The target is riboflavin kinase from Metazoa.

Target sequence: MISVLPLLVSGKVVKGFGRGGKDLGCPTANLDDEVLENLPKSLICGVYYGLARVGNGEVYKTALSIGLNPHYGNERKTLEVHLIDFHVADFYGSEIRVLIVGFIREMTAFISLDHLKAAIANDIAVSKEELPAELVDKFKIEYFSE

Starting antibody Fv, with the heavy and light chains each numbered sequentially: VH: DVQLQESGPSLVKPSQTLSLTCSVTGDSMSFPHWSWIRKFPGNRLEYMGYVRYFTPPKYNPSLKSRISITRDTSKNQYYLDLNSVTTEDTATYYCANFQLRYWGQGTLVTVSA VL: DIVLTQSPATLSVTPGNSVSLSCRASQSISPLLHWYQQKSHESPRLLIKAASERVSGIPSRFSGSGSGTDFTLSINSVETEDFGMYFCQQYLGLKFTFGGGTKLEIK

A model of the two together, with the target as the first chain:
Amino acid sequence: MISVLPLLVSGKVVKGFGRGGKDLGCPTANLDDEVLENLPKSLICGVYYGLARVGNGEVYKTALSIGLNPHYGNERKTLEVHLIDFHVADFYGSEIRVLIVGFIREMTAFISLDHLKAAIANDIAVSKEELPAELVDKFKIEYFSE
Amino acid sequence: DVQLQESGPSLVKPSQTLSLTCSVTGDSMSFPHWSWIRKFPGNRLEYMGYVRYFTPPKYNPSLKSRISITRDTSKNQYYLDLNSVTTEDTATYYCANFQLRYWGQGTLVTVSA
Amino acid sequence: DIVLTQSPATLSVTPGNSVSLSCRASQSISPLLHWYQQKSHESPRLLIKAASERVSGIPSRFSGSGSGTDFTLSINSVETEDFGMYFCQQYLGLKFTFGGGTKLEIK
Repeated sequence: MISVLPLLVSGKVVKGFGRGGKDLGCPTANLDDEVLENLPKSLICGVYYGLARVGNGEVYKTALSIGLNPHYGNERKTLEVHLIDFHVADFYGSEIRVLIVGFIREMTAFISLDHLKAAIANDIAVSKEELPAELVDKFKIEYFSE
Repeated sequence: DVQLQESGPSLVKPSQTLSLTCSVTGDSMSFPHWSWIRKFPGNRLEYMGYVRYFTPPKYNPSLKSRISITRDTSKNQYYLDLNSVTTEDTATYYCANFQLRYWGQGTLVTVSA
Repeated sequence: DIVLTQSPATLSVTPGNSVSLSCRASQSISPLLHWYQQKSHESPRLLIKAASERVSGIPSRFSGSGSGTDFTLSINSVETEDFGMYFCQQYLGLKFTFGGGTKLEIK
């Protein structure tokens, strides 16, 4: 049996349909529709943890979501990446490389912004717990070497 | 569809090791984490722990010295070993995916002399 | 450790009446709580995700509410197939704990 994760994807950072990253406590990057159309079908919609690199910058832990975002009535697929501890302003148009490592939860329709923020804070905490430094170092060598 | 099925002995003697197998079928193997849960007489549920592909398993602290969860990805099987059992370990044991969305049917294990 | 306290332990109801089941957490977990139903000799069935989102296929008579430490599962117009055990489960920080359960039984 071959797992589809970890999965490396690359694309350009585009403006998303959701709230800005500062409102959610971390920057958010969205990848274009072509990346989403080529994802394996076995990779279900949901929230995942992983690693990402913008341009030739540093590798950051992420929490990311795949699928249609029911909160905003958006019928298009999204890949939305929340960059943990990332403090670089405006990165639209940059290339982003994303390693999707593991599943956190299914997509949920939250009744309030406060519930959404709490869920995202938990997603960030999960990503930090599931990606200890030793594992991150191995993935940097395997997936993020130039 | 994903299906999970527990198997193993229904009777284990005190001080022995309880060993169970979870067999997984369907399109579930894209998820790298799998859980074990048990339900005691009296309907109390206890999360036991999960196995991960890239990092060590994570266990309920109350079981940490006695529990081992392992996998054989070539067989789509996941294993629970619980050492040094007592009659208090009598329960129905379930395997489930990490998010506890898909559950096996459960298997009753009785610990008795 | 996060403790979930469900009340009442047993709830007797006549079919057609409505009920509310309580789950209280020892610390804020909002909205990271699931509700499960478990009938005799069956596996747990997920009803409500993230305190309030009904799972596809779950009847509309089930609803979840609450935030912070206090959560409620409501069943409007209880049907005979609804009798059984109900559990809440929290998933803050991937530490999964369950409430002690509420048995819903016919009056």

All structures and effects on binding described here are computed predictions, not measurements.

The first variant changes the starting design by heavy Tyr53Leu, in CDR-H2, and predicted affinity increases. Neither side chain holds a steady contact with the target, although heavy Gln99 now rests against target Ile104. The effect may be indirect, since the local contacts do not explain it. This variant becomes the working design.

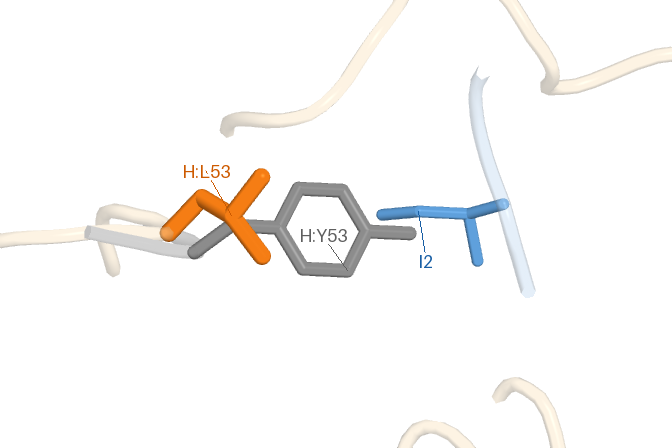
Heavy Tyr53Leu near target Ile2, with the old side chain in gray, the new one in orange and target residues in blue. Dashes in these pictures mark polar contacts in a single prediction; the description keeps to bonds found in a majority of the models.

With light Leu32Phe, in CDR-L1, predicted affinity decreases. The leucine lies against target Asn122, and the phenylalanine reaches Ala119 as well. Light Glu53 gains a hydrogen bond to target Thr108, but light Pro31 leaves target His115, light Lys49 loses its hydrogen bond to the target Met107 backbone, and heavy Gln99 leaves target Ile104. A rigid ring may fit poorly against this helix and displace its neighbors, so the leucine stays.

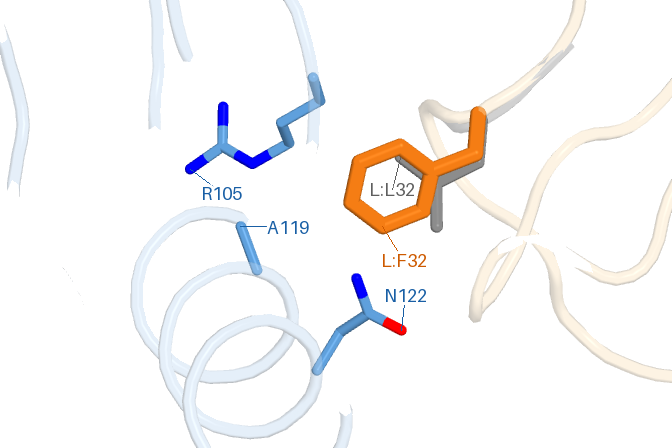
Light Leu32Phe with target Arg105, Ala119 and Asn122, the old binder superimposed on the new pose.

Combining heavy Met29Ser in CDR-H1 with light Ser30Leu in CDR-L1 decreases predicted affinity. Heavy Met29 lies against target Ile2, Ser3 and Ser42 and makes a backbone hydrogen bond to Ser3. The serine instead hydrogen-bonds to target Ser42 and, backbone to backbone, to Val4. Light position 30 trades a hydrogen bond to target His115 for nonpolar contact with Ala118 and Ala119. Heavy Phe31 and Gln99 also lose contacts with target Phe103 and Ile104, respectively. Either change could be responsible, and both are dropped.

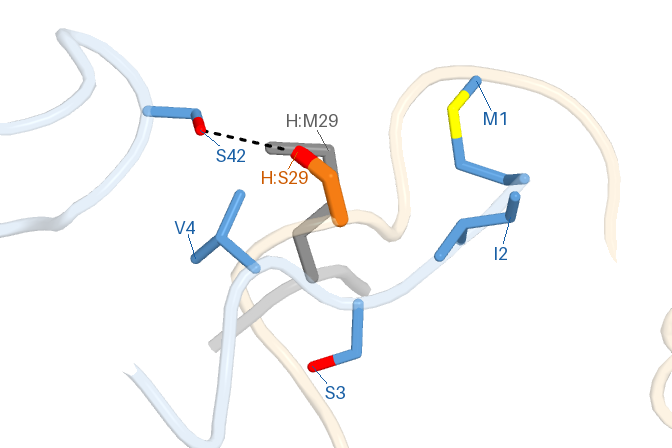
Heavy Met29Ser with target Met1, Ile2, Ser3, Val4 and Ser42.

Predicted affinity increases with heavy Phe54Val, in CDR-H2. The phenylalanine sits in a hydrophobic patch formed by target Pro6, Val101, Leu135 and Phe139, and valine keeps all of these but Leu135. Heavy Thr55 now touches and hydrogen-bonds to target Tyr49 in place of heavy His33, while heavy Lys58 gains a salt bridge to target Glu130. The smaller nonpolar side chain probably lets the loop settle more favorably. Valine joins the working design.

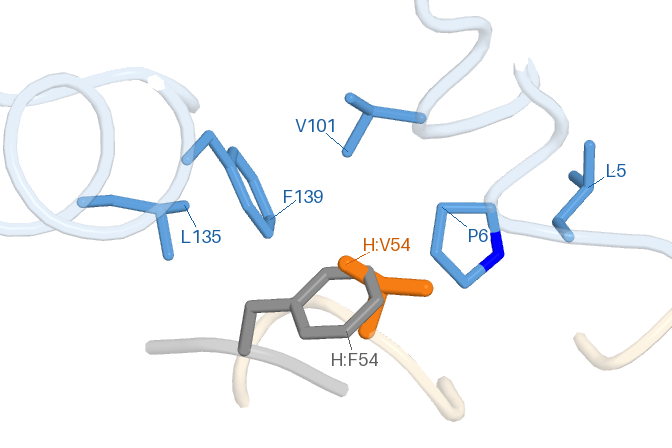
Heavy Phe54Val with target Leu5, Pro6, Val101, Leu135 and Phe139.

Light Tyr91Trp, in CDR-L3, brings a decrease in predicted affinity. The tyrosine only grazes target Arg105 and Asn122, whereas the larger indole lies against Arg105. Contacts shift in CDR-H2 as well: heavy Tyr50 gains a hydrogen bond to target Glu130, heavy Val54 exchanges target Pro6 for Leu135, and heavy Thr55 loses its hold on target Tyr49. The local gain may come at the cost of fit elsewhere, and tyrosine is retained.

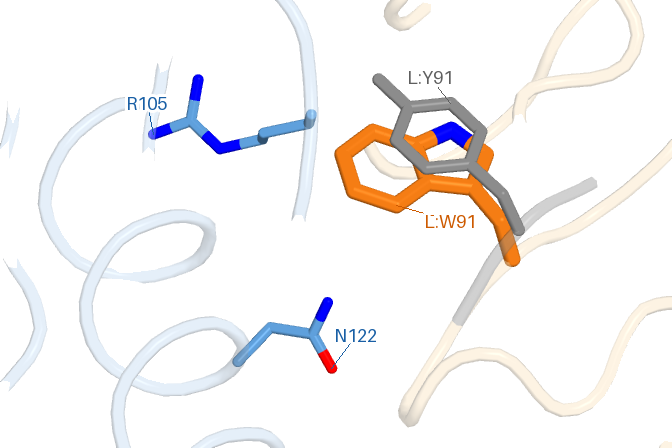
Light Tyr91Trp with target Arg105 and Asn122.

When light Glu53Arg is made in CDR-L2, predicted affinity decreases sharply. The glutamate rests on target Thr108 and hydrogen-bonds to the backbone of Ala109. With arginine, the complex cannot be modelled reliably, so no new contacts can be assigned. A carboxylate can accept a hydrogen bond from a backbone amide, while arginine's longer, positive side chain is a donor, which may explain the loss. The working design keeps glutamate.

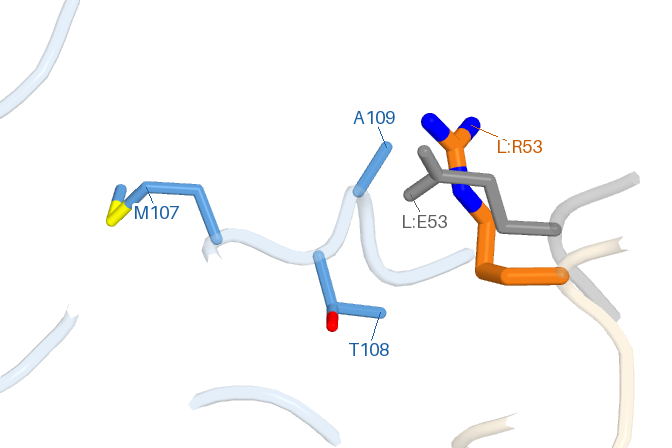
Light Glu53Arg with target Met107, Thr108 and Ala109.

The variant carrying light Leu32His shows decreased predicted affinity. In the current working design, the leucine touches target Ala119 and Asn122, and histidine exchanges Ala119 for Ala118. Farther away, heavy Val54 loses target Pro6 and Phe139, and heavy Thr55 loses its hydrogen bond to target Tyr49. Both a polar and a nonpolar ring have now fared worse here, suggesting that leucine's aliphatic shape suits this helix face. Leucine remains.

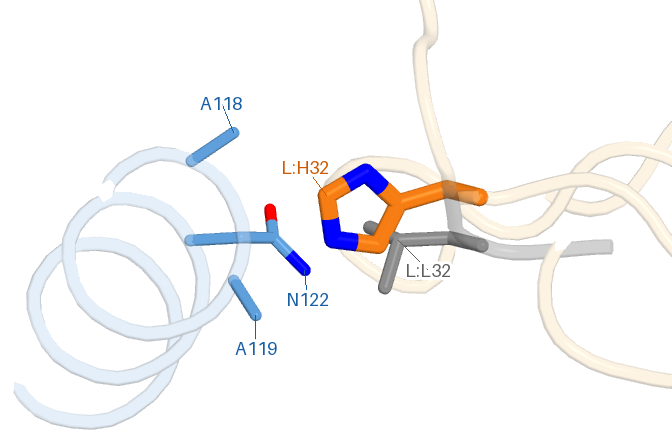
Light Leu32His with target Ala118, Ala119 and Asn122.

Light Gly93Leu, in CDR-L3, increases predicted affinity. Glycine offers only a backbone hydrogen bond to target Asn122. Leucine preserves that bond and adds contact with target Ala125, whose small side chain leaves room on the helix surface. Covering this nonpolar spot probably outweighs the loss of contact between heavy Val54 and target Phe139. The change is carried forward.

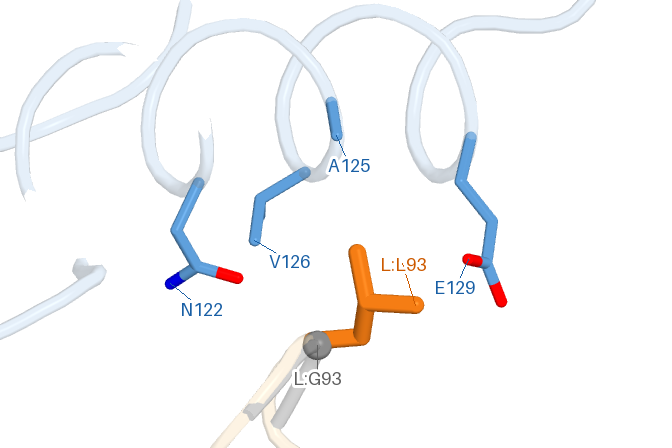
Light Gly93Leu with target Asn122, Ala125, Val126 and Glu129.

In CDR-H1, heavy Pro32Gln decreases predicted affinity. The proline ring nestles against target Ile44 and Phe103, while glutamine keeps only Phe103. Heavy Val54 also loses target Leu5 and Val101, and heavy Thr55 loses its hydrogen bond to target Tyr49. A compact ring that stiffens the loop seems better matched to this hydrophobic surface than a flexible amide. Proline is kept.

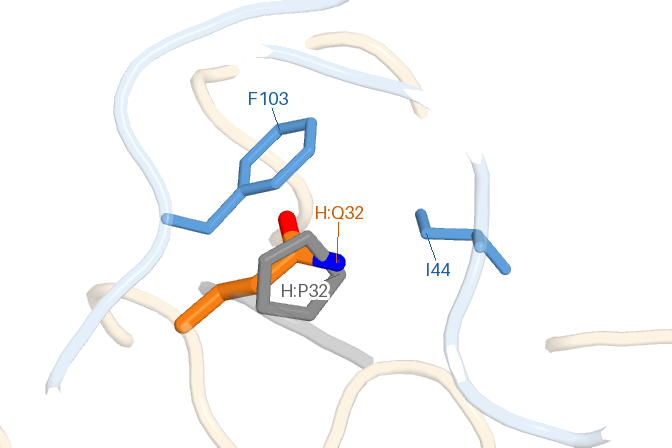
Heavy Pro32Gln with target Ile44 and Phe103.

Predicted affinity is essentially unchanged by light Lys95Phe, in CDR-L3. The lysine forms a salt bridge with target Glu129, whereas phenylalanine finds no lasting partner. Heavy Lys58 loses its bridge to the same glutamate. These ion pairs apparently contribute little, as is common where water competes for the charges. With nothing gained, lysine stays.

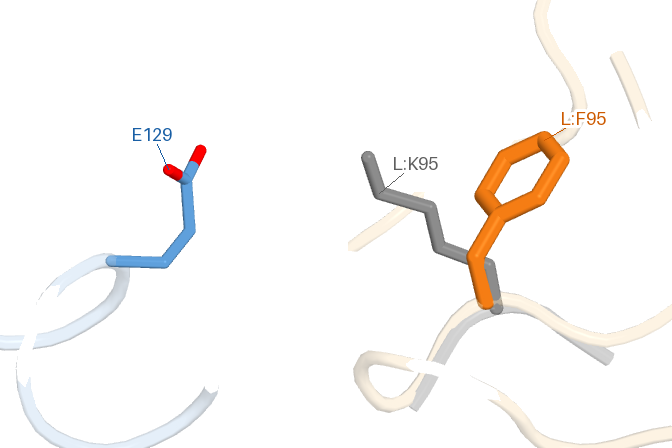
Light Lys95Phe with target Glu129.

Heavy Ser30Gln in CDR-H1, together with light Ser52Met in CDR-L2, leaves predicted affinity about the same. Heavy Ser30 only brushes the target's N-terminal residues, Ser42 and Ile44. Glutamine reaches target Ile2, Val4 and Ser42 and hydrogen-bonds to the Ile2 backbone. Light position 52 moves its contact from target Ile111 to His115. The changes may each matter little or may cancel out, and neither is adopted.

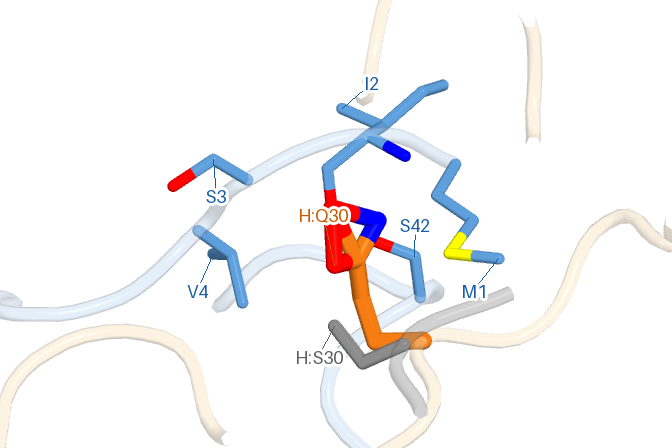
Heavy Ser30Gln with target Met1, Ile2, Ser3, Val4 and Ser42.

Light Lys95Arg makes no appreciable difference to predicted affinity. Arginine keeps the positive charge and the salt bridge to target Glu129, while heavy Leu53 loses contact with target Ser3 and light Ser67 with target His115. Taken with the phenylalanine variant, this suggests a tolerant position where charge is optional. The working design still has lysine.

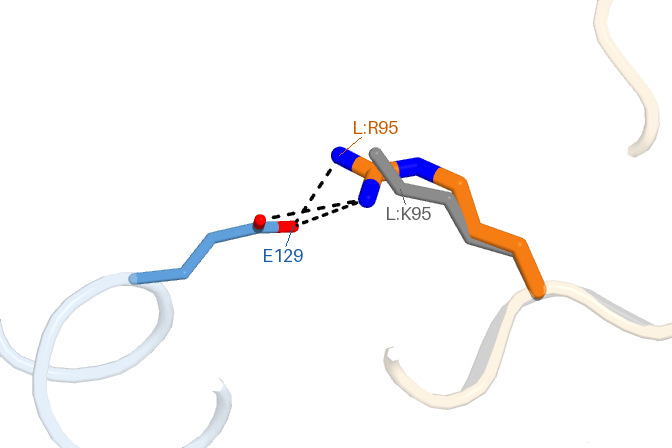
Light Lys95Arg with target Glu129.

Predicted affinity decreases when heavy Thr55Ile in CDR-H2 is paired with light Leu94Ile in CDR-L3. Heavy Ile55 keeps threonine's contact with target Tyr49 and adds Val101 and Leu135, but it has no hydroxyl for the hydrogen bond to Tyr49. Its neighbor heavy Val54 loses target Leu5 and Val101. Light Leu94 spans target Ile104 and Val126, while the differently branched isoleucine reaches only Val126. Lost polar bonding, crowding in CDR-H2 or the shorter reach in CDR-L3 could each contribute. Both changes are set aside.

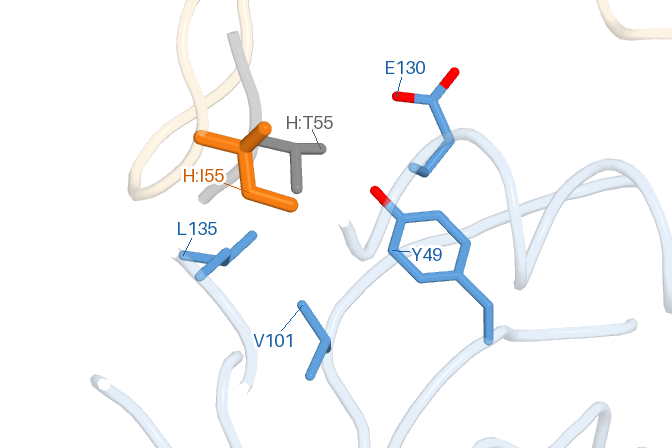
Heavy Thr55Ile with target Tyr49, Val101, Glu130 and Leu135.

With heavy Ser28Ala, in CDR-H1, predicted affinity holds roughly steady. Neither residue engages the target consistently, so the hydroxyl seems dispensable. Heavy His33 gains a hydrogen bond to the target Phe103 backbone without evident benefit, and serine is retained.

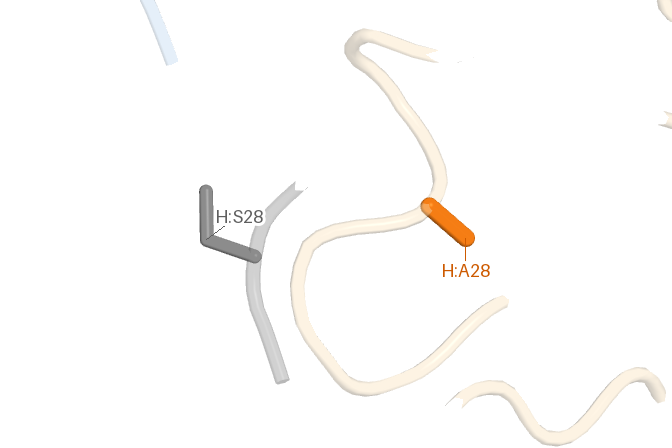
Heavy Ser28Ala, with the old binder superimposed on the new pose and no target residue close enough to draw.

Heavy Thr55Arg in CDR-H2 and heavy Gln99Pro in CDR-H3 together increase predicted affinity. Arginine gives up threonine's hydrogen bond to target Tyr49 but still lies against that ring, and it also touches Leu135. It forms a salt bridge with target Glu130 and a hydrogen bond to that residue's backbone, so its hydrocarbon stem and charged tip both find suitable partners. Proline keeps glutamine's contact with target Phe103, adds Glu106 and may stiffen the loop. Heavy Lys58 loses its salt bridge to target Glu129. The gain cannot be assigned to either change alone, and both enter the working design.

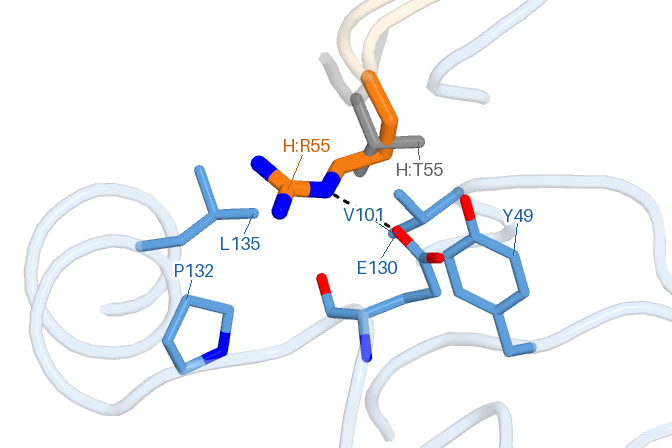
Heavy Thr55Arg with target Tyr49, Val101, Glu130, Pro132 and Leu135.

Light Ser30Thr, in CDR-L1, has little effect on predicted affinity. The serine now only skims target Ala118, and threonine, with its extra methyl group, makes firmer contact there. Light Ser52 meanwhile loses target Ile111. This looks like an even trade, so serine stays.

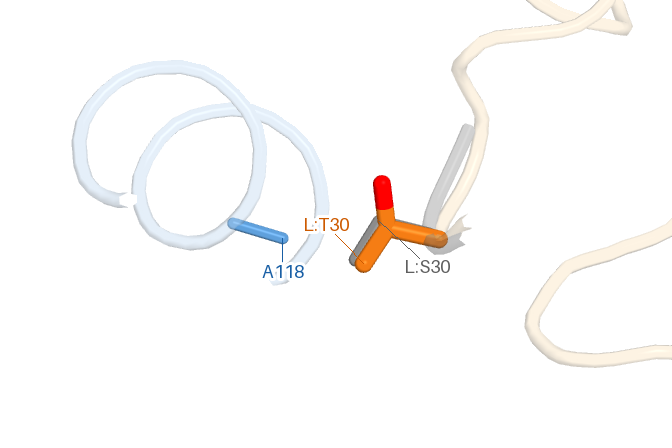
Light Ser30Thr with target Ala118.

The best design overall carries heavy Tyr53Leu, Phe54Val, Thr55Arg and Gln99Pro, plus light Gly93Leu. Its predicted affinity is far higher than that of the starting design, and its interface is modelled with confidence.

Final sequence: VH: DVQLQESGPSLVKPSQTLSLTCSVTGDSMSFPHWSWIRKFPGNRLEYMGYVRLVRPPKYNPSLKSRISITRDTSKNQYYLDLNSVTTEDTATYYCANFPLRYWGQGTLVTVSA VL: DIVLTQSPATLSVTPGNSVSLSCRASQSISPLLHWYQQKSHESPRLLIKAASERVSGIPSRFSGSGSGTDFTLSINSVETEDFGMYFCQQYLLLKFTFGGGTKLEIK

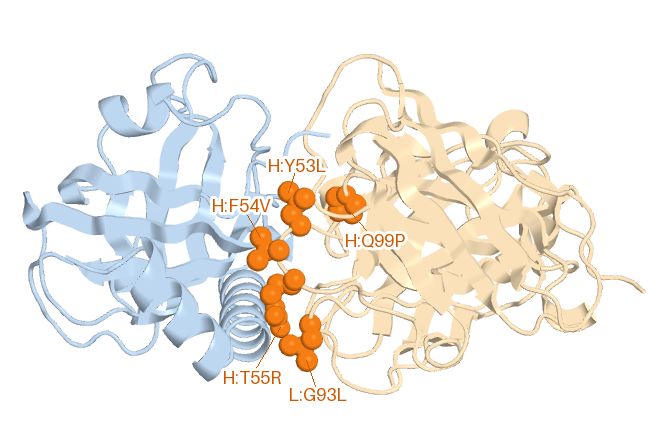
The final complex, with the target in pale blue, the binder in pale orange and side chains that differ from the start as orange spheres.

Against this target, the predictions favor compact nonpolar side chains on the hydrophobic surfaces. Heavy Val54 covers target Leu5, Pro6 and Val101, with heavy Leu53 beside it on Leu5, and heavy Pro32 covers target Ile44 and Phe103. Heavy Pro99 also rests on target Phe103, though it is supported only together with heavy Arg55. Along the target helix, the predictions favor leucines: light Leu32 at Ala119 and Asn122, light Leu93 at Ala125 with its backbone bonded to Asn122, and light Leu94 at Val126 and the nearby strand residue Ile104.

The modelled polar contacts call for positive side chains at two target glutamates. Heavy Arg52, Arg55 and Lys58 meet Glu130, and heavy Arg101 and light Lys49 meet Glu106. The target's Thr108 and Ala109 loop appears to need a hydrogen-bond acceptor, supplied by light Glu53. Heavy position 28 and light position 95 look tolerant, and pairing with target Glu129 seems optional.

Above all, the predictions argue against arginine at light position 53. They also disfavor aromatic rings at light 32, tryptophan at light 91, glutamine at heavy 32 and a return to the larger aromatics at heavy 53 and 54. An added contact is most promising when it preserves the bonds already there and leaves the neighboring loops seated.